Client: An arginine in a loop of my target, a flavodoxin family protein from Actinomycetota, sits among side chains from two helices of my minibinder.

The target is MDDKYVIAFNSSPRKEKGFTAMVLERFMAGAASEGAETETVYLAGKKIADCLGCTWCWFKTPGMCRHKDDVPALHEKMLSADVIIHASPLYICNMNGIMKRFLDRIMPLAEPYQEYHDGVCTHPHEQNPEIRHVLVSTCGFPGLRNFDPLVLAAERMAEVGGGHLHAAVLFPSSVLLARDPCPAEEQLDYVFRAGREVVGEGISEETVRGYSRPYVEPQAYVDELNELFRVLRENALRKS

The starting binder is EKRKSIALSLAIAMLANFIRNTDDPEKRAAAEQQLQALKDFERNKLNSASNKEILQTSASALEVIPDDIVLYG

Backbone model:
């Protein structure tokens, strides 16, 4: 039995009650069903100070940040994982600020030296190409194109780590996830399957296509949302 | 053959999400009552309802949570 460790960092300010958690929980259940040890960290409840750019972790206490907060313990867990998931709602074209503050604290894990290749400069760090990196995200808007800058950021972070982003699990129109029955239940079944596959042979193209299938037509979603809001607003004005 | 309405689905989802997230038991109970009413409307009346009726029914149900409609996060 392969004992994989899957850790997810969820940056939703609503933690387990948010839409990002609804998707992430299905993924994590899939991994757990294959015998993986799973852990979800809700960053909103953690003490995470801003990186100061001070270089203390390079020249005063090599490998250790000067901040005394939750981040060093989170990095220890992360470094022992076989699968690392960054789960963030899409806020203003990218990951939310909570996630970015956490990611900015990575410098203790790198050397101060610089490597320059093909127009890209990086700091040397331990490479582990066997670690699978997964992005999970949700967005209130319909359609997948709003995620493009976030996906690019996740891809670049994985490339700096010496690999590639293994998968992106992206759910637009996210308020509809709260409906019972959920109109995206088939897609969420594929998210469960992705969780099973991530601790095995890797997430297949069929699985990616399955969870990426649209479950609402974007223009119709916008038009009907706007009509609903117009009626709500008209009713409020009549009563006032 | 079963008719579908995105507007009704949105109202149902917004109520369900409010119920999931609220700490106010009085507001939760009001939202649960409206959620059940919308589910009953969907099951029993949607196929024969006009678009105006669907929108007004959906909007009226959401009036119990006008300050707490969450689309993000």
């Amino acid at each position: 039995m392969d004992d994989k460790y899957v850790i997810a960092f969820n940056s939703s300010p609503r933690k387990e009650k948010g839409f990002t958690a609804m998707v992430l929980e299905r993924f994590m259940a899939g991994a757990a069903s294959e015998g993986a040890e799973t852990e979800t960290v809700y960053l909103a409840g953690k003490k995470i100070a801003d990186c100061l750019g001070c270089t203390w972790c390079w020249f005063k206490t090599p490998g250790m940040c000067r901040h005394k907060d939750d981040v060093p313990a989170l990095h220890e867990k992360m470094l022992s994982a076989d699968v690392i998931i960054h789960a963030s709602p899409l806020y203003i074209c990218n990951m939310n600020g909570i996630m970015k503050r956490f990611l900015d604290r990575i410098m203790p894990l790198a050397e101060p030296y610089q490597e320059y290749h093909d127009g890209v400069c990086t700091h040397p760090h331990e490479q582990n190409p066997e670690i699978r990196h997964v992005l999970v995200s949700t967005c209130g808007f319909p359609g997948l194109r709003n995620f493009d800058p976030l996906v690019l950021a996740a891809e670049r972070m994985a490339e700096v780590g010496g690999g590639h982003l293994h998968a992106a699990v992206l759910f637009p129109s996210s308020v509809l996830l709260a409906r019972d029955p959920c109109p995206a239940e088939e897609q969420l079944d594929y998210v469960f399957r992705a969780g099973r596959e991530v601790v095995g042979e890797g997430i297949s193209e069929e699985t990616v296509r399955g969870y990426s299938r649209p479950y609402v037509e974007p223009q119709a979603y916008v038009d009907e949302l706007n009509e609903l809001f117009r009626v709500l607003r008209e009713n409020a004005l009549r009563k006032s | 053959e079963k008719r579908k309405s995105i507007a009704l689905s949105l109202a149902i989802a917004m109520l369900a999400n409010f119920i999931r997230n609220t700490d106010d038991p009085e507001k939760r109970a009001a939202a649960e009552q409206q959620l059940q009413a919308l589910k009953d409307f969907e099951r029993n009346k949607l196929n024969s309802a006009s678009n105006k009726e669907i929108l007004q029914t959906s909007a009226s149900a959401l009036e119990v949570i006008p300050d707490d409609i969450v689309l993000y996060g």

What surrounds that arginine?

Consultant: That is target R179, met by binder S9, I12, A13 and E42. Binder helix 1 also crosses a hydrophobic patch around target L176, L225 and F229, helix 3 lies against target L228 and L232, and the tail reaches target S12. All structures and binding effects here are computed predictions, not measurements.

Client: How does N17→D alter the interaction?

Consultant: The predicted interaction is enhanced. In helix 1, the aspartate keeps the contact with target F19 and adds a salt bridge to target R14, probably benefiting from a complementary charge at the same size. This becomes the working design.

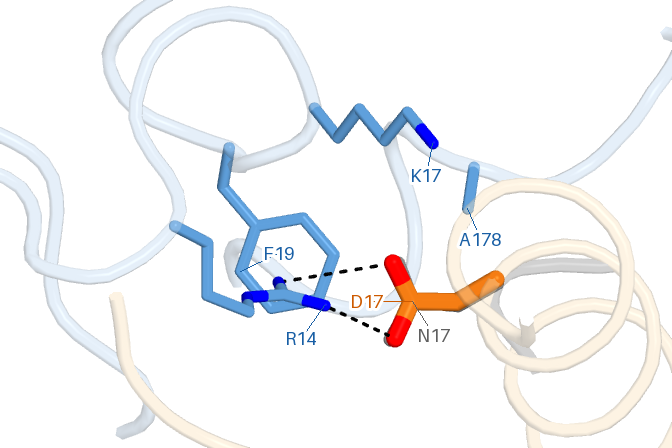
N17→D, with the old side chain gray, the new one orange, and target R14, K17 and F19 blue. Here and below, any dashes link polar atoms that lie close in one sampled model; some don't hold up in repeat predictions, and the text doesn't count them.

Client: How do A13→M and G73→D look for binding?

Consultant: Very poor; modelled binding deteriorates sharply, and no reliable pose emerges. Binder A13 sits against target V175, L176 and R179, while the terminal G73 hydrogen-bonds through its backbone to target S12 and F19. Either spot may lack room for a larger residue.

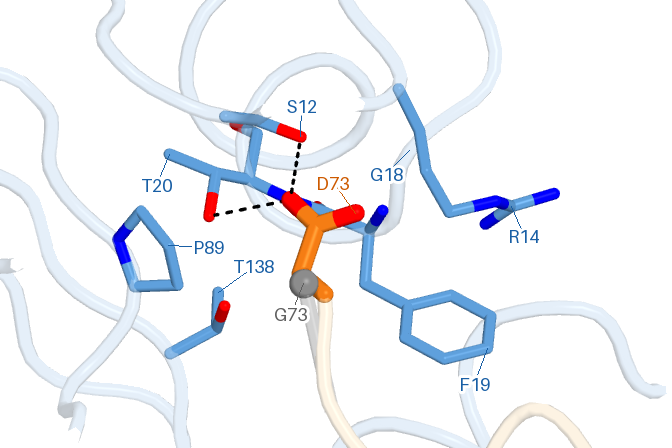
G73→D near target S12, R14, F19 and T20.

Client: What consequence do S5→I, K39→F and L55→A have?

Consultant: Predicted binding becomes much weaker. The new isoleucine and phenylalanine find little to touch, while shortening residue 55 in helix 3 gives up target L228. Binder I6 and A7 also lose their backbone hydrogen bonds to target E224. No single mutation can be blamed.

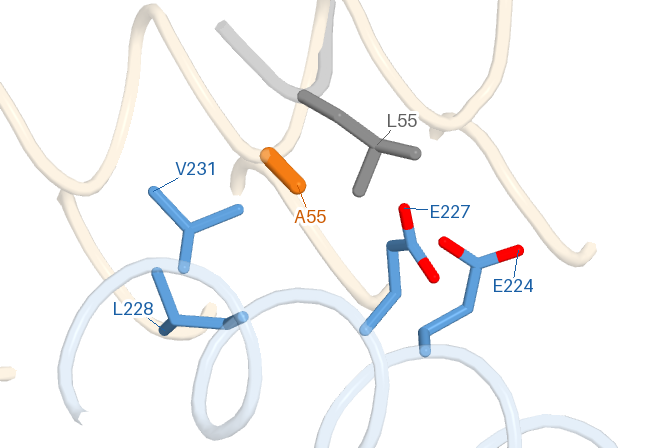
L55→A beside target E227 and L228.

Client: Do S9→D and Y72→G favour or disfavour binding?

Consultant: They favour it in the prediction, and both join the working design. In helix 1, D9 turns a hydrogen bond with target R179 into a salt bridge. The tail loses the tyrosine's packing against target G140 and a backbone bond to target F19, but binder L71 gains backbone bonds to target S174 and V175. Charge pairing, a more flexible tail or both could be responsible.

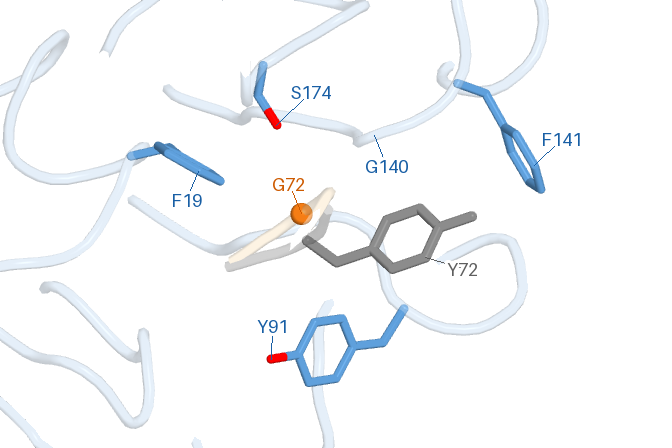
Y72→G near target F19, G140 and S174.

Client: In what direction would L10→F and Q56→R move binding?

Consultant: Downward, as computed. In helix 1, the phenylalanine trades target L176 and Y221 for V175, L228 and F229, and binder M14 loses target F229. In helix 3, residue 56 swaps a hydrogen bond to target N235 for possible repulsion from target R238.

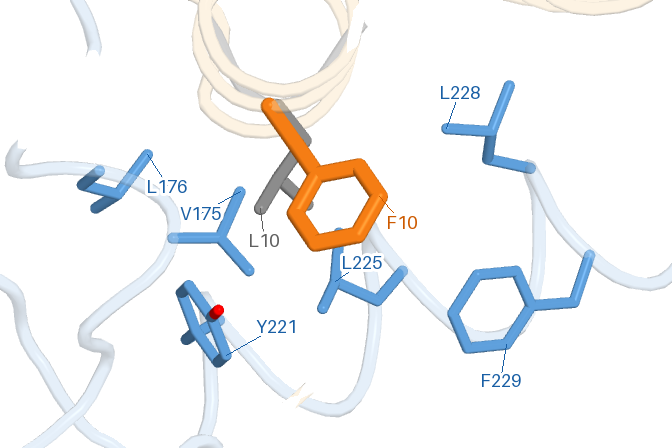
L10→F among target L176, Y221, L225 and F229.

Client: How do I6→L and L10→V alter the interaction?

Consultant: The modelled interaction is diminished. Binder residue 6 keeps its partners, including target V216 and Y221, but the shorter V10 exchanges target L176 for V175, and the tail loses packing against target L225 and F229. The hydrophobic patch may be less well filled.

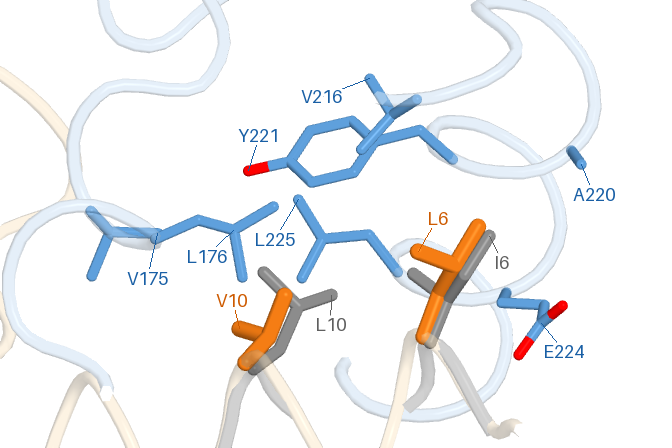
I6→L and L10→V against target L176, V216, Y221 and L225.

Client: How does A37→V look?

Consultant: Unremarkable, with predicted binding about the same. Neither side chain at this helix 2 position makes lasting contact with the target, and the working design keeps alanine.

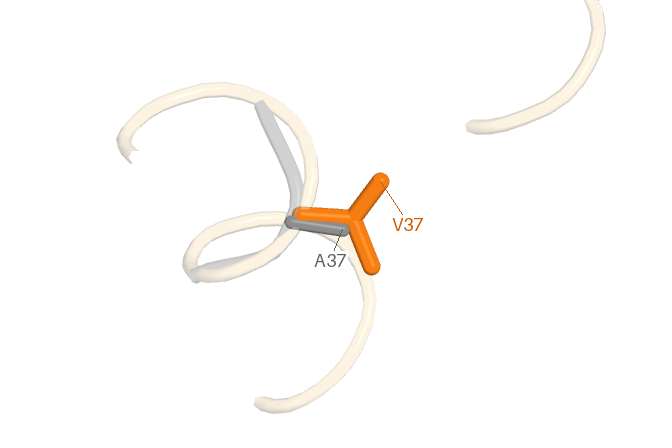
A37→V, with no target residue near enough to draw.

Client: What follows from R20→Y and A59→F?

Consultant: Binding is expected to become much weaker. Binder R20, in helix 1, hydrogen-bonds to the backbone of target E16 and K17 and touches target M22; tyrosine retains only packing against K17. In helix 3, F59 trades target L232 for L228, and binder E63 loses its salt bridge to target K239. Both lost bonds and added bulk may matter.

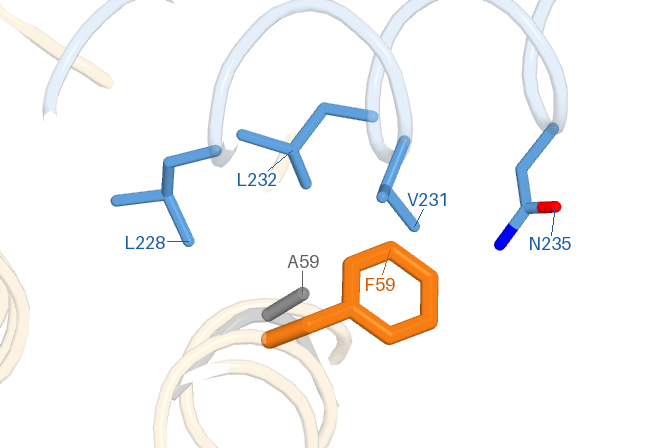
A59→F facing target L228, V231 and L232.

Client: Do D9→P and L55→M favour binding or disfavour it?

Consultant: They strongly disfavour predicted binding. Proline removes the salt bridge to target R179 and may distort helix 1, where I6 loses target V216, A220 and Y221. Methionine keeps the leucine's contacts with target E227 and L228, so proline is the likelier cause, though it is not tested alone.

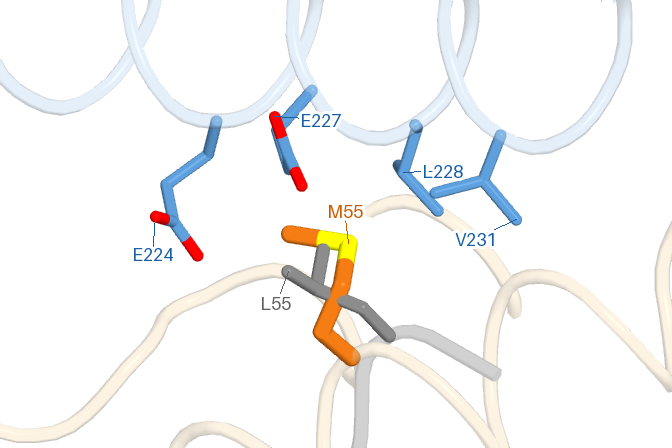
L55→M alongside target E227 and L228.

Client: Which way would K39→R, S48→G and S58→L move binding?

Consultant: Downward, by prediction. In helix 2, R39 bonds to the backbone of target D180 but brings positive charge near target R179. Binder G48 stays clear of the target and may loosen its helix, while L58, like the serine, only grazes target L228. Binder M14 and I69 both lose target F229.

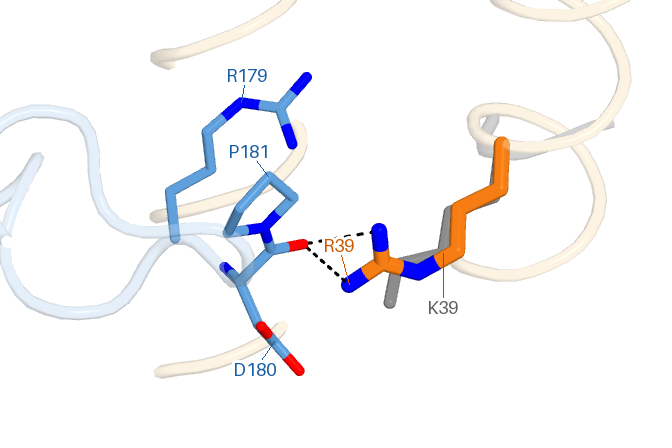
K39→R near target R179 and D180.

Client: How do L10→I, M14→I and K39→R alter the interaction?

Consultant: They leave the computed interaction essentially unaltered, so this candidate is not kept. Binder I10 holds target Y221 and L225 and swaps L176 for L228, whereas I14 only brushes target F229, which methionine rests against. Binder R39 again combines a hydrogen bond with a nearby like charge.

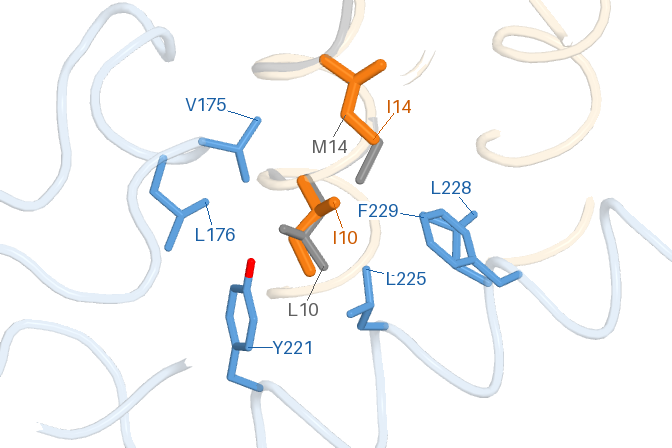
L10→I and M14→I among target Y221, L225, L228 and F229.

Client: How does S58→Q look?

Consultant: Very poor; predicted binding deteriorates greatly. Both side chains merely skim target L228 from helix 3, so the local contacts don't explain it. Binder M14 and I69 lose target F229, suggesting that a larger residue here disturbs packing indirectly.

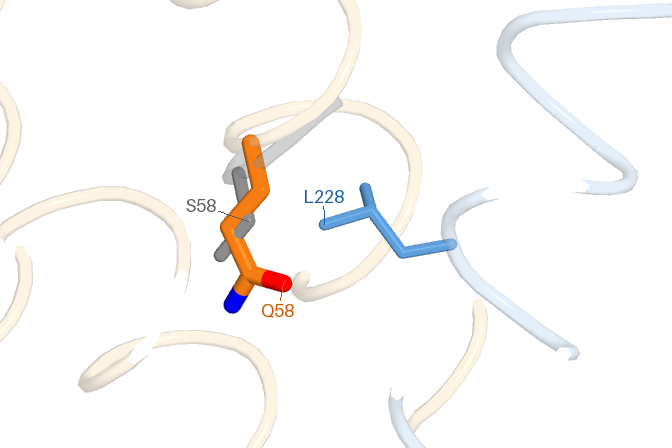
S58→Q beside target L228.

Client: What consequence do L10→F, K39→R and S58→R have?

Consultant: Modelled binding becomes much weaker. Binder F10 again leaves target L176 and Y221, R39 approaches target R179, and R58 hardly reaches target L228. Binder M14 and I69 lose target F229, as in the other candidates that enlarge S58 or introduce F10.

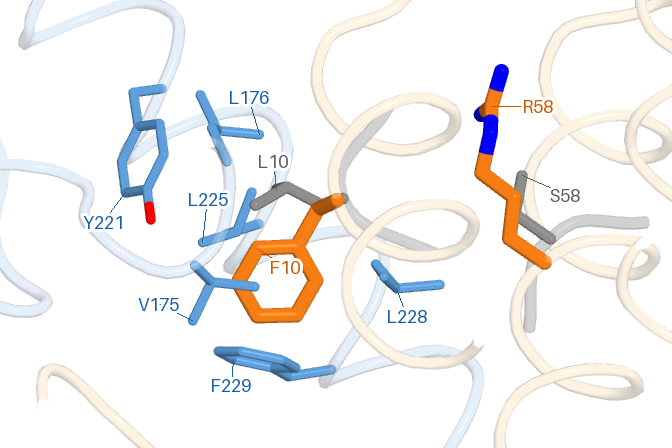
L10→F and S58→R near target V175, L225, L228 and F229.

Client: Do A16→K, N21→H and G73→I favour or disfavour binding?

Consultant: They heavily disfavour it in the prediction. In helix 1, K16 gains packing against target A178 and D180, while H21 trades a hydrogen bond to the backbone of target K17 for one to target R14. The tail's I73 meets target Y91 but loses the bond to target S12. The new contacts apparently cannot replace the old.

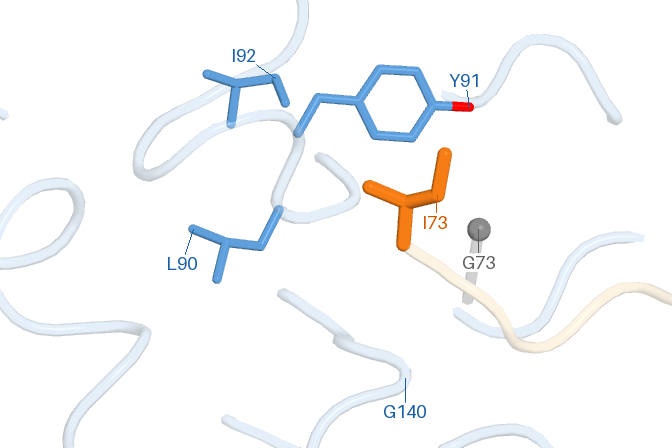
G73→I near target Y91 and G140, with the old binder laid onto the new pose.

Client: Where would A7→V, L55→A and L71→R move binding?

Consultant: Downward, as modelled. Binder L71 ties the tail to target S174, V175, L225 and F229; arginine abandons these and lies by the like-charged target R14. Binder V7 replaces a backbone bond to target E224 with packing, and A55 makes only faint contact with target E227 and L228. Each could contribute.

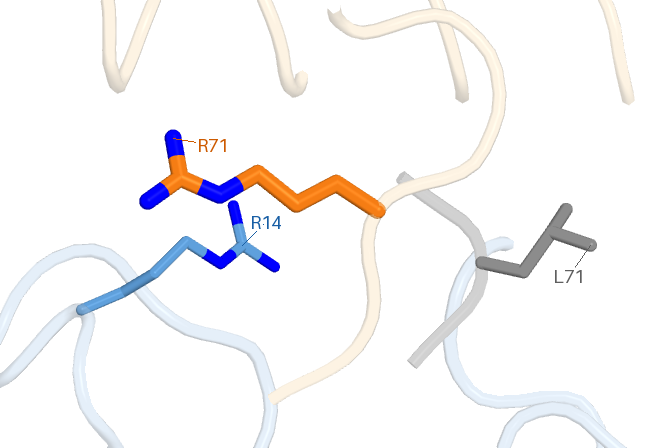
L71→R near target R14, with the old binder laid onto the new pose.

Client: How does A13→R alter the interaction?

Consultant: The predicted interaction is greatly diminished, with no dependable pose. Alanine fits closely against target V175, A178 and R179. Arginine probably overfills that space, as methionine may, and also brings a like charge toward R179.

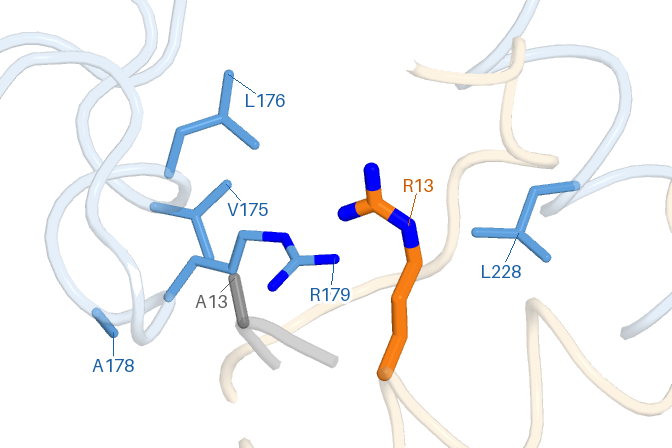
A13→R laid onto the earlier design's pose, near target V175, A178 and R179.

Client: How do A13→M, Q56→F and L62→T look?

Consultant: Very poor; computed binding deteriorates sharply, and the binder's placement is uncertain. Crowding at position 13 is again plausible. However, phenylalanine cannot make the glutamine's hydrogen bond to target N235, and threonine offers target L228 and L232 less hydrophobic surface than leucine.

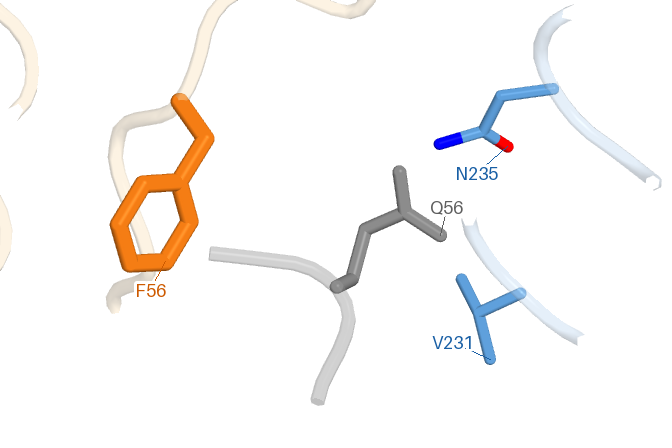
Q56→F laid onto the earlier design's pose, beside target V231 and N235.

Client: What consequence do L10→I, M14→I and P66→R have?

Consultant: Predicted binding becomes stronger, and all three mutations are kept. Binder I10 again swaps target L176 for L228, and I14 maintains packing against target F229. In the loop after helix 3, where proline has no lasting contact, R66 lies against target L232 and A236. The same isoleucines are neutral alongside K39→R, which points toward R66 without isolating it.

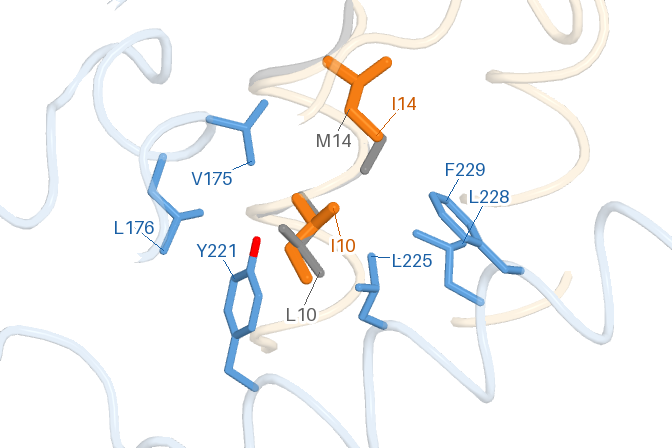
L10→I and M14→I facing target Y221, L225, L228 and F229.

Client: Which design is best overall?

Consultant: The one carrying S9→D, L10→I, M14→I, N17→D, P66→R and Y72→G, which has a confidently modelled interface and far better predicted binding than the start.

Its sequence is EKRKSIALDIAIAILADFIRNTDDPEKRAAAEQQLQALKDFERNKLNSASNKEILQTSASALEVIRDDIVLGG

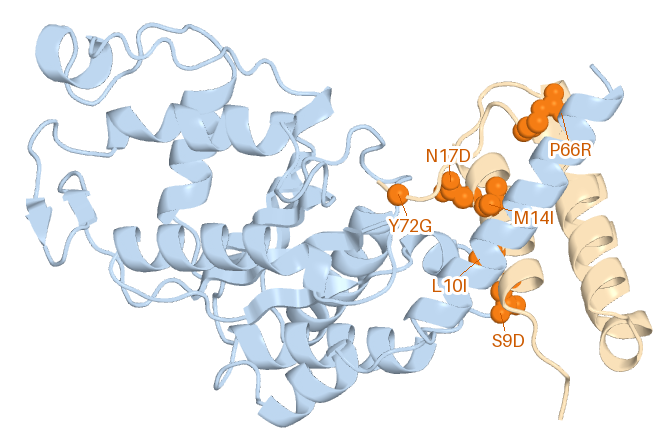
The final complex, with the target pale blue, the binder pale orange and the changed side chains as orange spheres.

Client: So what does this target want from a binder?

Consultant: The predictions favour a helix with aliphatic side chains at binder positions 6, 10 and 14, covering target Y221, L225 and F229, and aspartates at 9 and 17, pairing with target R179 and R14. Binder R20 and N21 supply hydrogen bonds to the target backbone around K17. Binder L55, A59, L62 and R66 line the target helix bearing L228 and L232, while I69, L71 and G73 secure the tail through hydrophobic packing and backbone bonds.

They also favour keeping binder A13 and S58 small, since a single enlargement at either carries a large predicted cost. With less certainty, because these come in combinations, they argue against proline at binder position 9, phenylalanine or valine at 10, aromatics at 20 or 59, alanine at 55, arginine at 71 and a side chain at 73.